The target is 6-phosphogluconolactonase from Tropheryma whipplei.

Target sequence: MRAFPNKSLLVEEVANRFLLTLENVLQKKASAHVGLEGGTMSELTLSRIAMYAARAKVIWNRVHFWWSDERYLPDGNSHRNYEQAKRCLFSRVKVPEGNIHQIPFIPGDINLAVRRYSDELERLSQDNGKVPEFDILFLGMGPDGHTASLFPNMSHPNVSVVPVFNAPKPPPERISMTLGAINSANRIWVQLSGLEKAKPLKSALEGADVLELPIAGV

Starting minibinder sequence: MRTETFRFPYVDDDGRRRVLTIRVHPDLSVTVDYKPPEGHRLEVVFANVDPETGEAMATLFFKK

All structures and effects on binding are computed predictions, plausible but not measured.

The predicted change in binding for H40E is a large decrease from the starting design, which remains the running best. Binder H40, in a loop, rests against target N183 and I188 and hydrogen-bonds to the backbone of target A185. With glutamate, the binder cannot be placed reliably, perhaps because a carboxylate offers neither a flat ring nor a hydrogen-bond donor.

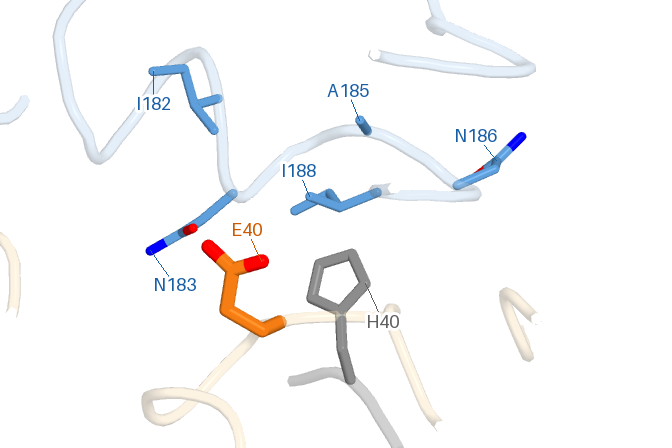
H40E is overlaid on the earlier pose near target N183, A185 and I188, with the old side chain gray, the new one orange and target residues blue. In every panel, a dashed line is a polar contact in that particular model; the description keeps to bonds found in a majority of the models.

The binder bearing K64L is predicted to engage the target far less tightly than the running best does. The binder's terminal lysine hydrogen-bonds to the backbone of target S184 and pairs its own backbone with target N186. The variant has no dependable binding mode, which suggests that leucine is a poor match for this polar site.

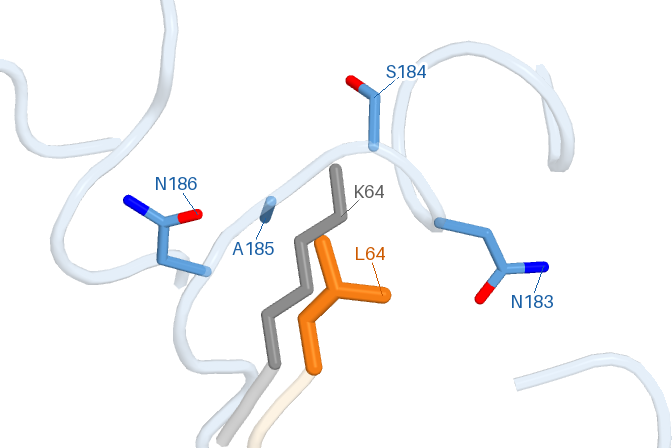
K64L is shown beside target S184, A185 and N186.

The bottom line on L42S is much poorer predicted binding. Binder L42, on strand 4, touches target M1, and with serine the docking becomes uncertain. A short hydroxyl side chain probably cannot replace the nonpolar contact with methionine.

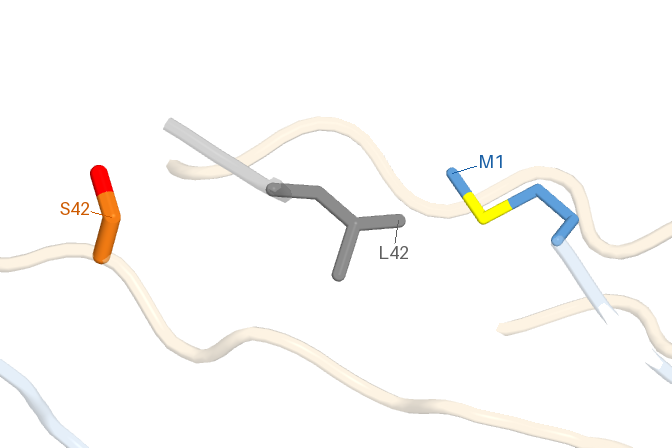
L42S is overlaid on the earlier pose beside target M1.

For V11M+F62I, the computed change in binding is a large decrease. Binder V11, on strand 1, only grazes target A216, and methionine finds no stable contact. On strand 5, isoleucine keeps the backbone pairing and packing of F62 with target I188 but loses target V190. The binder shifts, breaking the links from its E4 and T5 to target K197 and A198. The smaller side chain at 62 is a plausible cause, though neither mutation is tested alone.

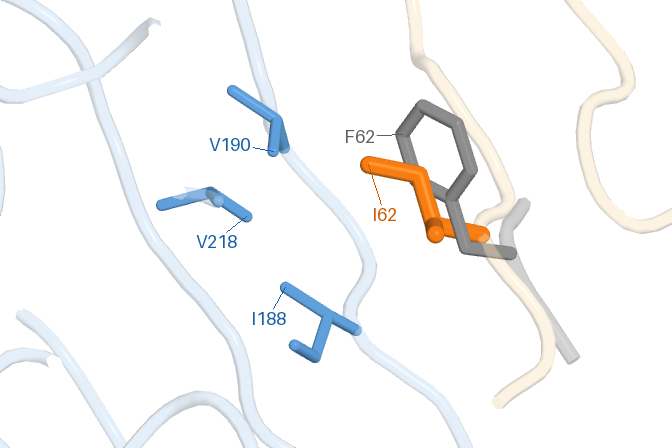
F62I is shown with target I188, V190 and V218.

The binder bearing M57R+K64R is expected to hold the target far less tightly than the running best does. Binder M57, on strand 5, lies against target K7, L10 and M41. Arginine there trades L10 for target S193 and brings a positive charge close to K7, and the pose shifts. Since binder R64 retains the lysine's contacts, repulsion at position 57 is the likelier explanation, although the pair does not isolate it.

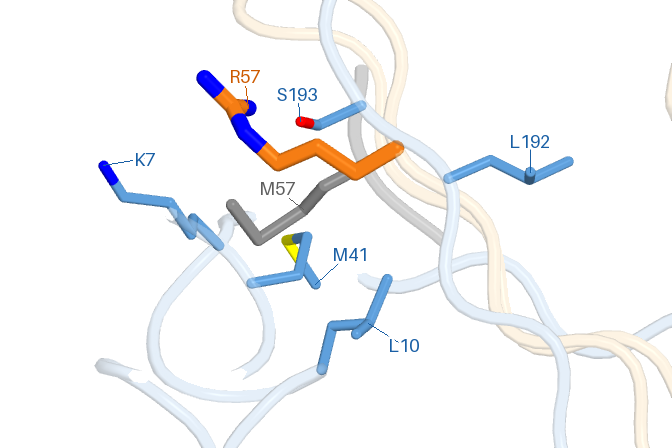
M57R is shown among target K7, L10, M41 and S193.

The net result of V30F+F46V is poorer predicted binding. On binder strand 3, F30 touches target M1, R2 and A3 just as valine does. On strand 4, F46 spans target R2, F4, L10, E13 and V14, whereas V46 reaches only F4. The backbone bond from binder L28 to target A3 also disappears. Reduced coverage at 46 may account for the decline, but added bulk at 30 could contribute.

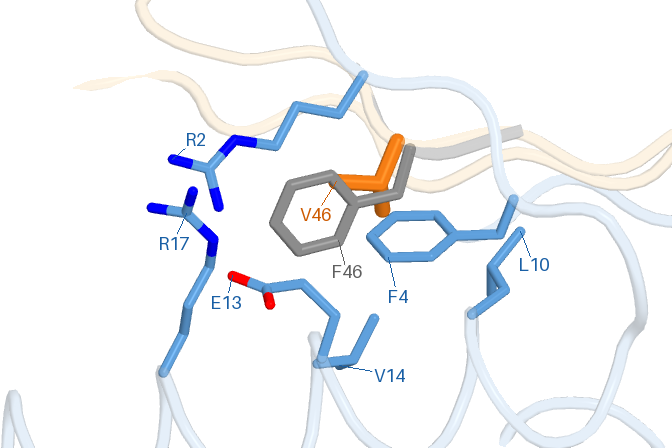
F46V is shown with target R2, F4, L10, E13 and V14.

The modelled effect of A56P on binding is a large decrease. Binder A56, on strand 5, forms backbone hydrogen bonds with target G194 and L195, and the proline variant has no reliable pose. Proline lacks an amide hydrogen and restricts the backbone, so it probably disrupts this pairing.

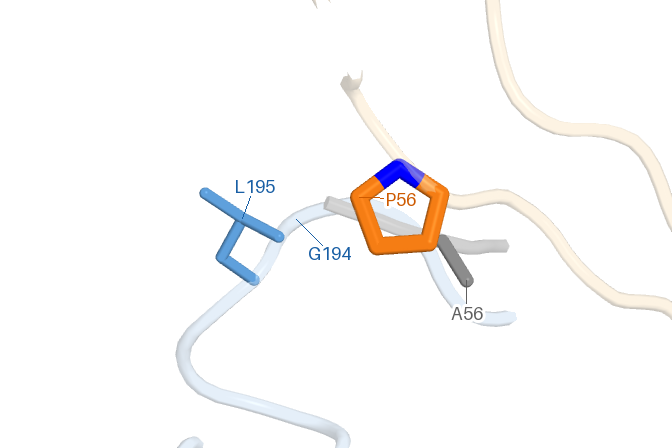
A56P is shown beside target G194 and L195.

With F62Y, the binder is predicted to engage the target much more loosely than the running best does. Tyrosine preserves the contacts with target I188 and V190, yet the binder moves and its E4 and T5 separate from target K197 and A198. The local contacts do not explain the loss, though a hydroxyl may be unwelcome on this nonpolar patch.

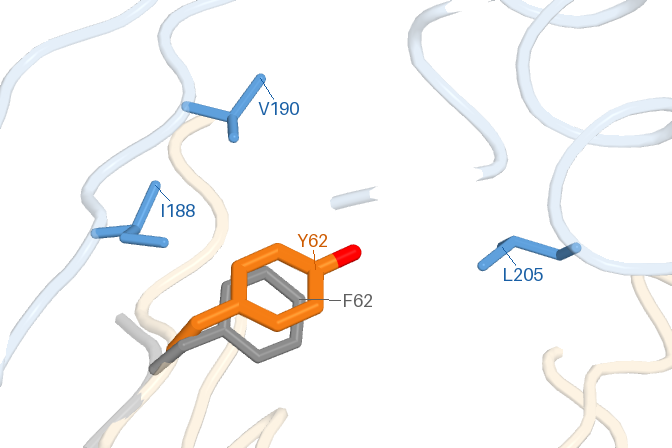
F62Y is shown with target I188, V190 and L205.

The bottom line on F46W is improved predicted binding, and this variant becomes the running best. Tryptophan keeps target F4, E13 and V14, gives up target R2 and L10, and reaches target R17. Binder N48 now touches target L10, and binder V30 gains a backbone hydrogen bond with target M1. The broader ring appears to suit the face of the target helix, consistent with the decline in the variant carrying valine here.

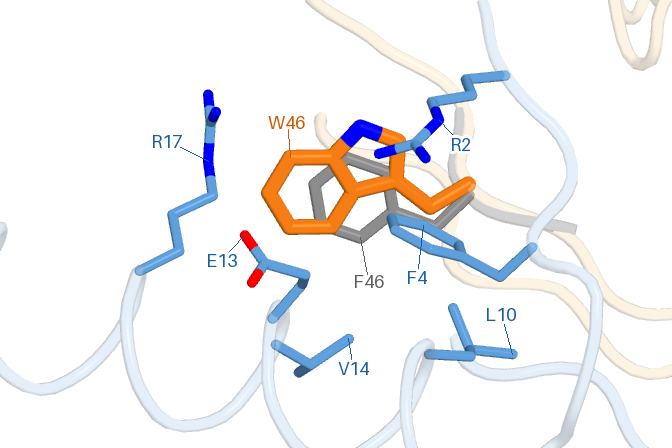
F46W is shown with target F4, E13, V14 and R17.

The predicted change in binding for P37W, made on the F46W background, is a large decrease. Binder P37 sits in a loop against target I188, and tryptophan leaves the complex poorly defined. The large ring may not fit, or the loop may depend on the rigidity of proline.

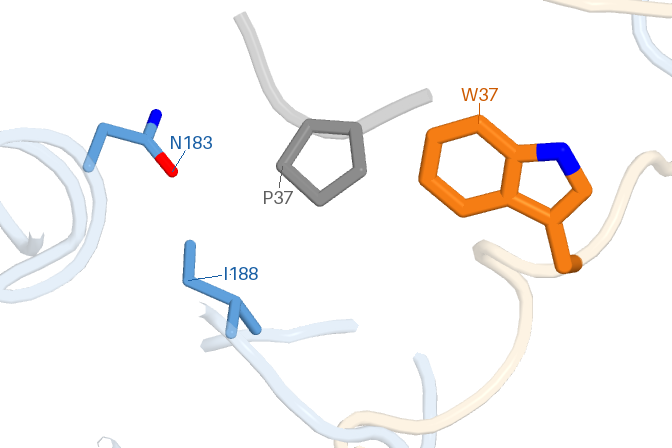
P37W is overlaid on the earlier pose near target N183 and I188.

The binder bearing Y10T is modelled as engaging the target less tightly than the running best does. Both side chains touch target M141 from strand 1, but with threonine the pose shifts, parting binder E4 from target K197 and binder F6 from target L195. New contacts elsewhere apparently do not compensate, and the tyrosine ring may help to position this strand.

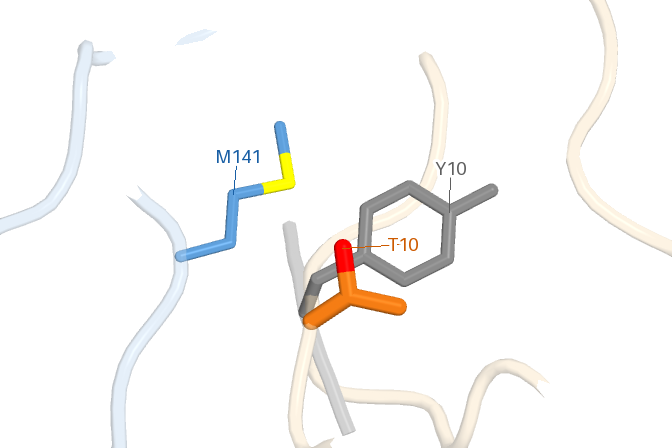
Y10T is shown beside target M141, with the old binder laid onto the new pose.

The net result of E4R+A56L is improved predicted binding, and both mutations join F46W in the running best. On strand 1, binder position 4 exchanges a salt bridge with target K197 for one with target E196. That glutamate also gains a salt bridge from binder R2 and a hydrogen bond from the backbone of binder T5, which releases target A198. Binder L56 keeps the backbone bond to target G194 but loses contact with target L195. Charge pairing around E196 may drive the gain, but the two mutations cannot be credited separately.

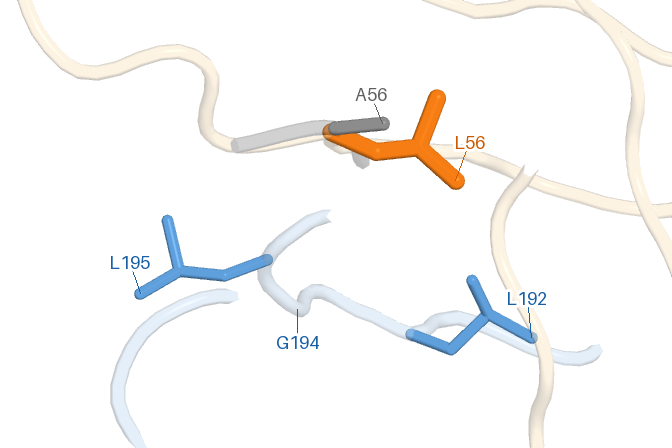
A56L is shown with target L192, G194 and L195.

For F62W, the computed change in binding is a large decrease. Binder F62 rests on target I188 and V190, whereas the tryptophan variant cannot be docked with confidence. Together with the isoleucine and tyrosine variants, this suggests a site closely matched to the size and nonpolar ring of phenylalanine.

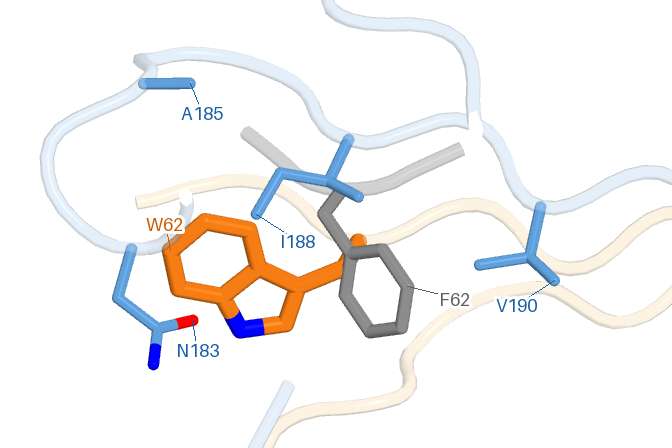
F62W is shown with target N183, A185, I188 and V190.

The binder bearing R17Q is predicted to engage the target about as tightly as the running best does, and the mutation is not retained. Neither arginine nor glutamine at this position on binder strand 2 makes a lasting target contact, which probably explains the tolerance.

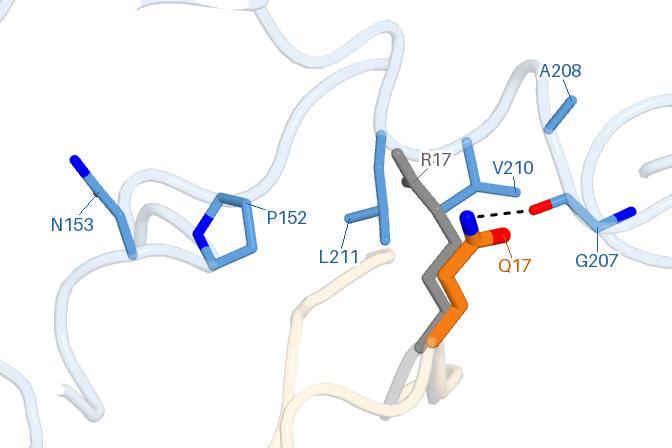
Binder R17Q is shown with target P152, N153, V210 and L211.

The bottom line on R17L+A58N is much poorer predicted binding, with no trustworthy pose. Binder R17 has no stable partner on the target, but binder A58, on strand 5, both pairs with the backbone of target L192 and nestles against it. A larger, polar asparagine could disturb that close approach, although an effect of the leucine is not excluded.

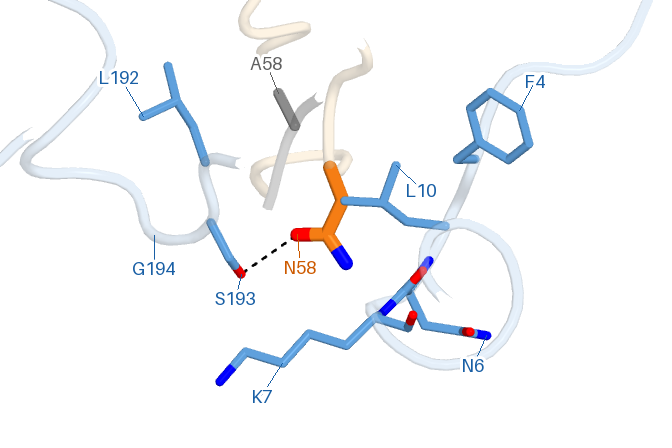
A58N is shown with target L10, L192, S193 and G194.

The modelled change in binding for T59V is essentially none, so the running best keeps threonine. On binder strand 5, valine turns glancing contacts with target V14 and Q191 into firmer packing, while binder F61 loses its contact with V14. The gain and loss may cancel.

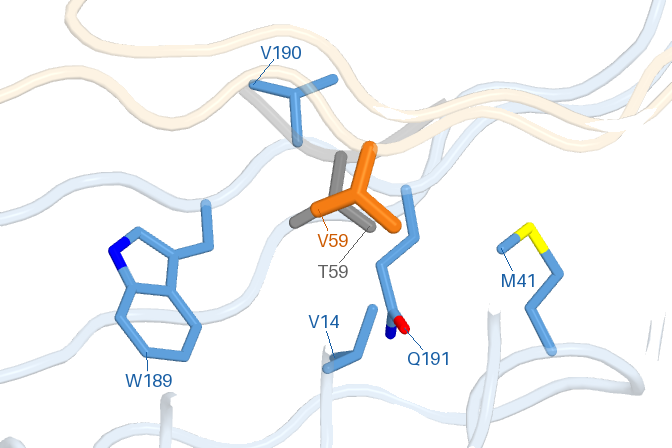
T59V is shown with target V14, M41, W189 and Q191.

The binder bearing Y10R+A47E is expected to engage the target far less tightly than the running best does. Binder position 10 leaves target M141 and hydrogen-bonds to the backbone of target L205 and E206. On strand 4, E47 keeps the alanine's backbone pairing with target R2 and F4 and also touches target A3. The pose shifts, and binder R2, R4 and T5 lose contacts with target E196. That rearrangement may underlie the decline, and either mutation could cause it.

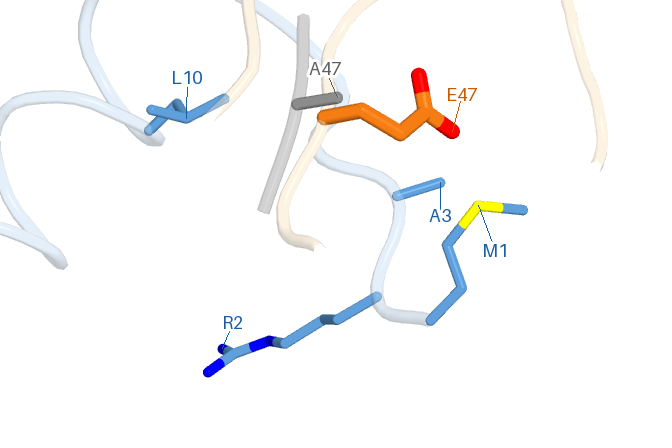
A47E is shown with target M1, R2, A3 and L10.

The net result of V45N is much poorer predicted binding. Binder V45, on strand 4, leans on target M1 and pairs with the backbone of target R2, while the asparagine variant has no well-defined placement. Asparagine is polar and less suited to a strand than valine, so it may weaken both interactions.

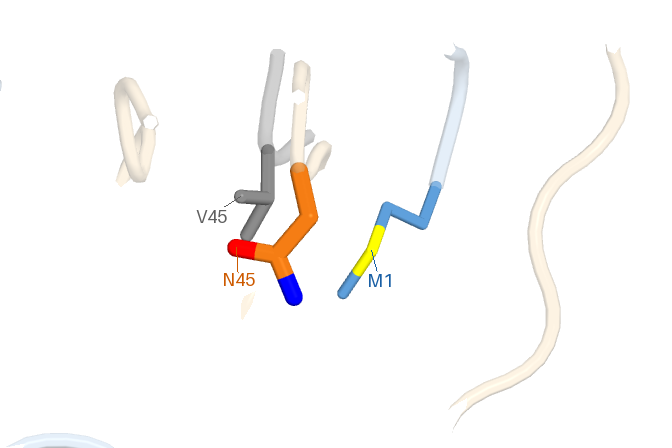
V45N is overlaid on the earlier pose beside target M1.

The best design overall carries E4R+F46W+A56L. It is predicted to bind far better than the starting design, and its interface is modelled with confidence.

Final sequence: MRTRTFRFPYVDDDGRRRVLTIRVHPDLSVTVDYKPPEGHRLEVVWANVDPETGELMATLFFKK

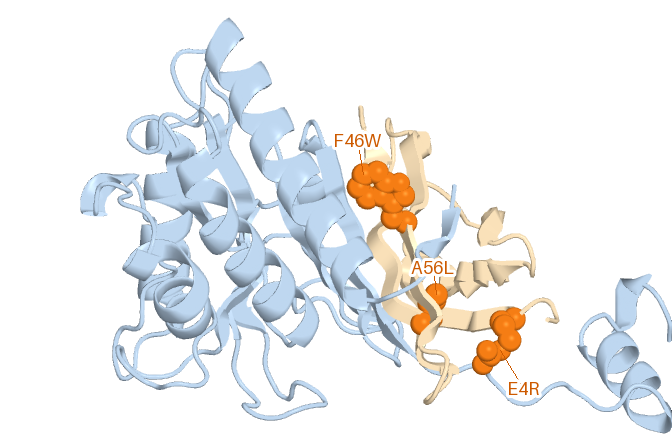
The whole final complex is shown with the target pale blue, the binder pale orange and the side chains of E4R, F46W and A56L as orange spheres.

The predictions favor a binder that pairs its backbone with two stretches of the target. Binder positions 28, 30, 45 and 47 bond to target M1 through F4, and positions 56, 58, 60, 62 and 64 run along target G194 back to N186. Around this framework they favor a large aromatic at binder 46, tryptophan being the best tried, and phenylalanine at 62 against target I188 and V190. They also prefer nonpolar side chains at binder 42 and 45 beside target M1, tyrosine at 10, proline at 37, histidine at 40, and lysine over leucine at 64. Arginine at binder 4 facing target E196, leucine at 56, methionine at 57 and alanine at 58 are supported only by paired mutations, while glutamine at 17 and valine at 59 make little difference.

The predictions disfavor proline in the paired strand at binder 56, polar replacements beside target M1, a bulky ring at binder 37, an acid at 40 and every substitute tried at 62. With less certainty, they also argue against a small side chain at binder 46 and a positive charge next to target K7.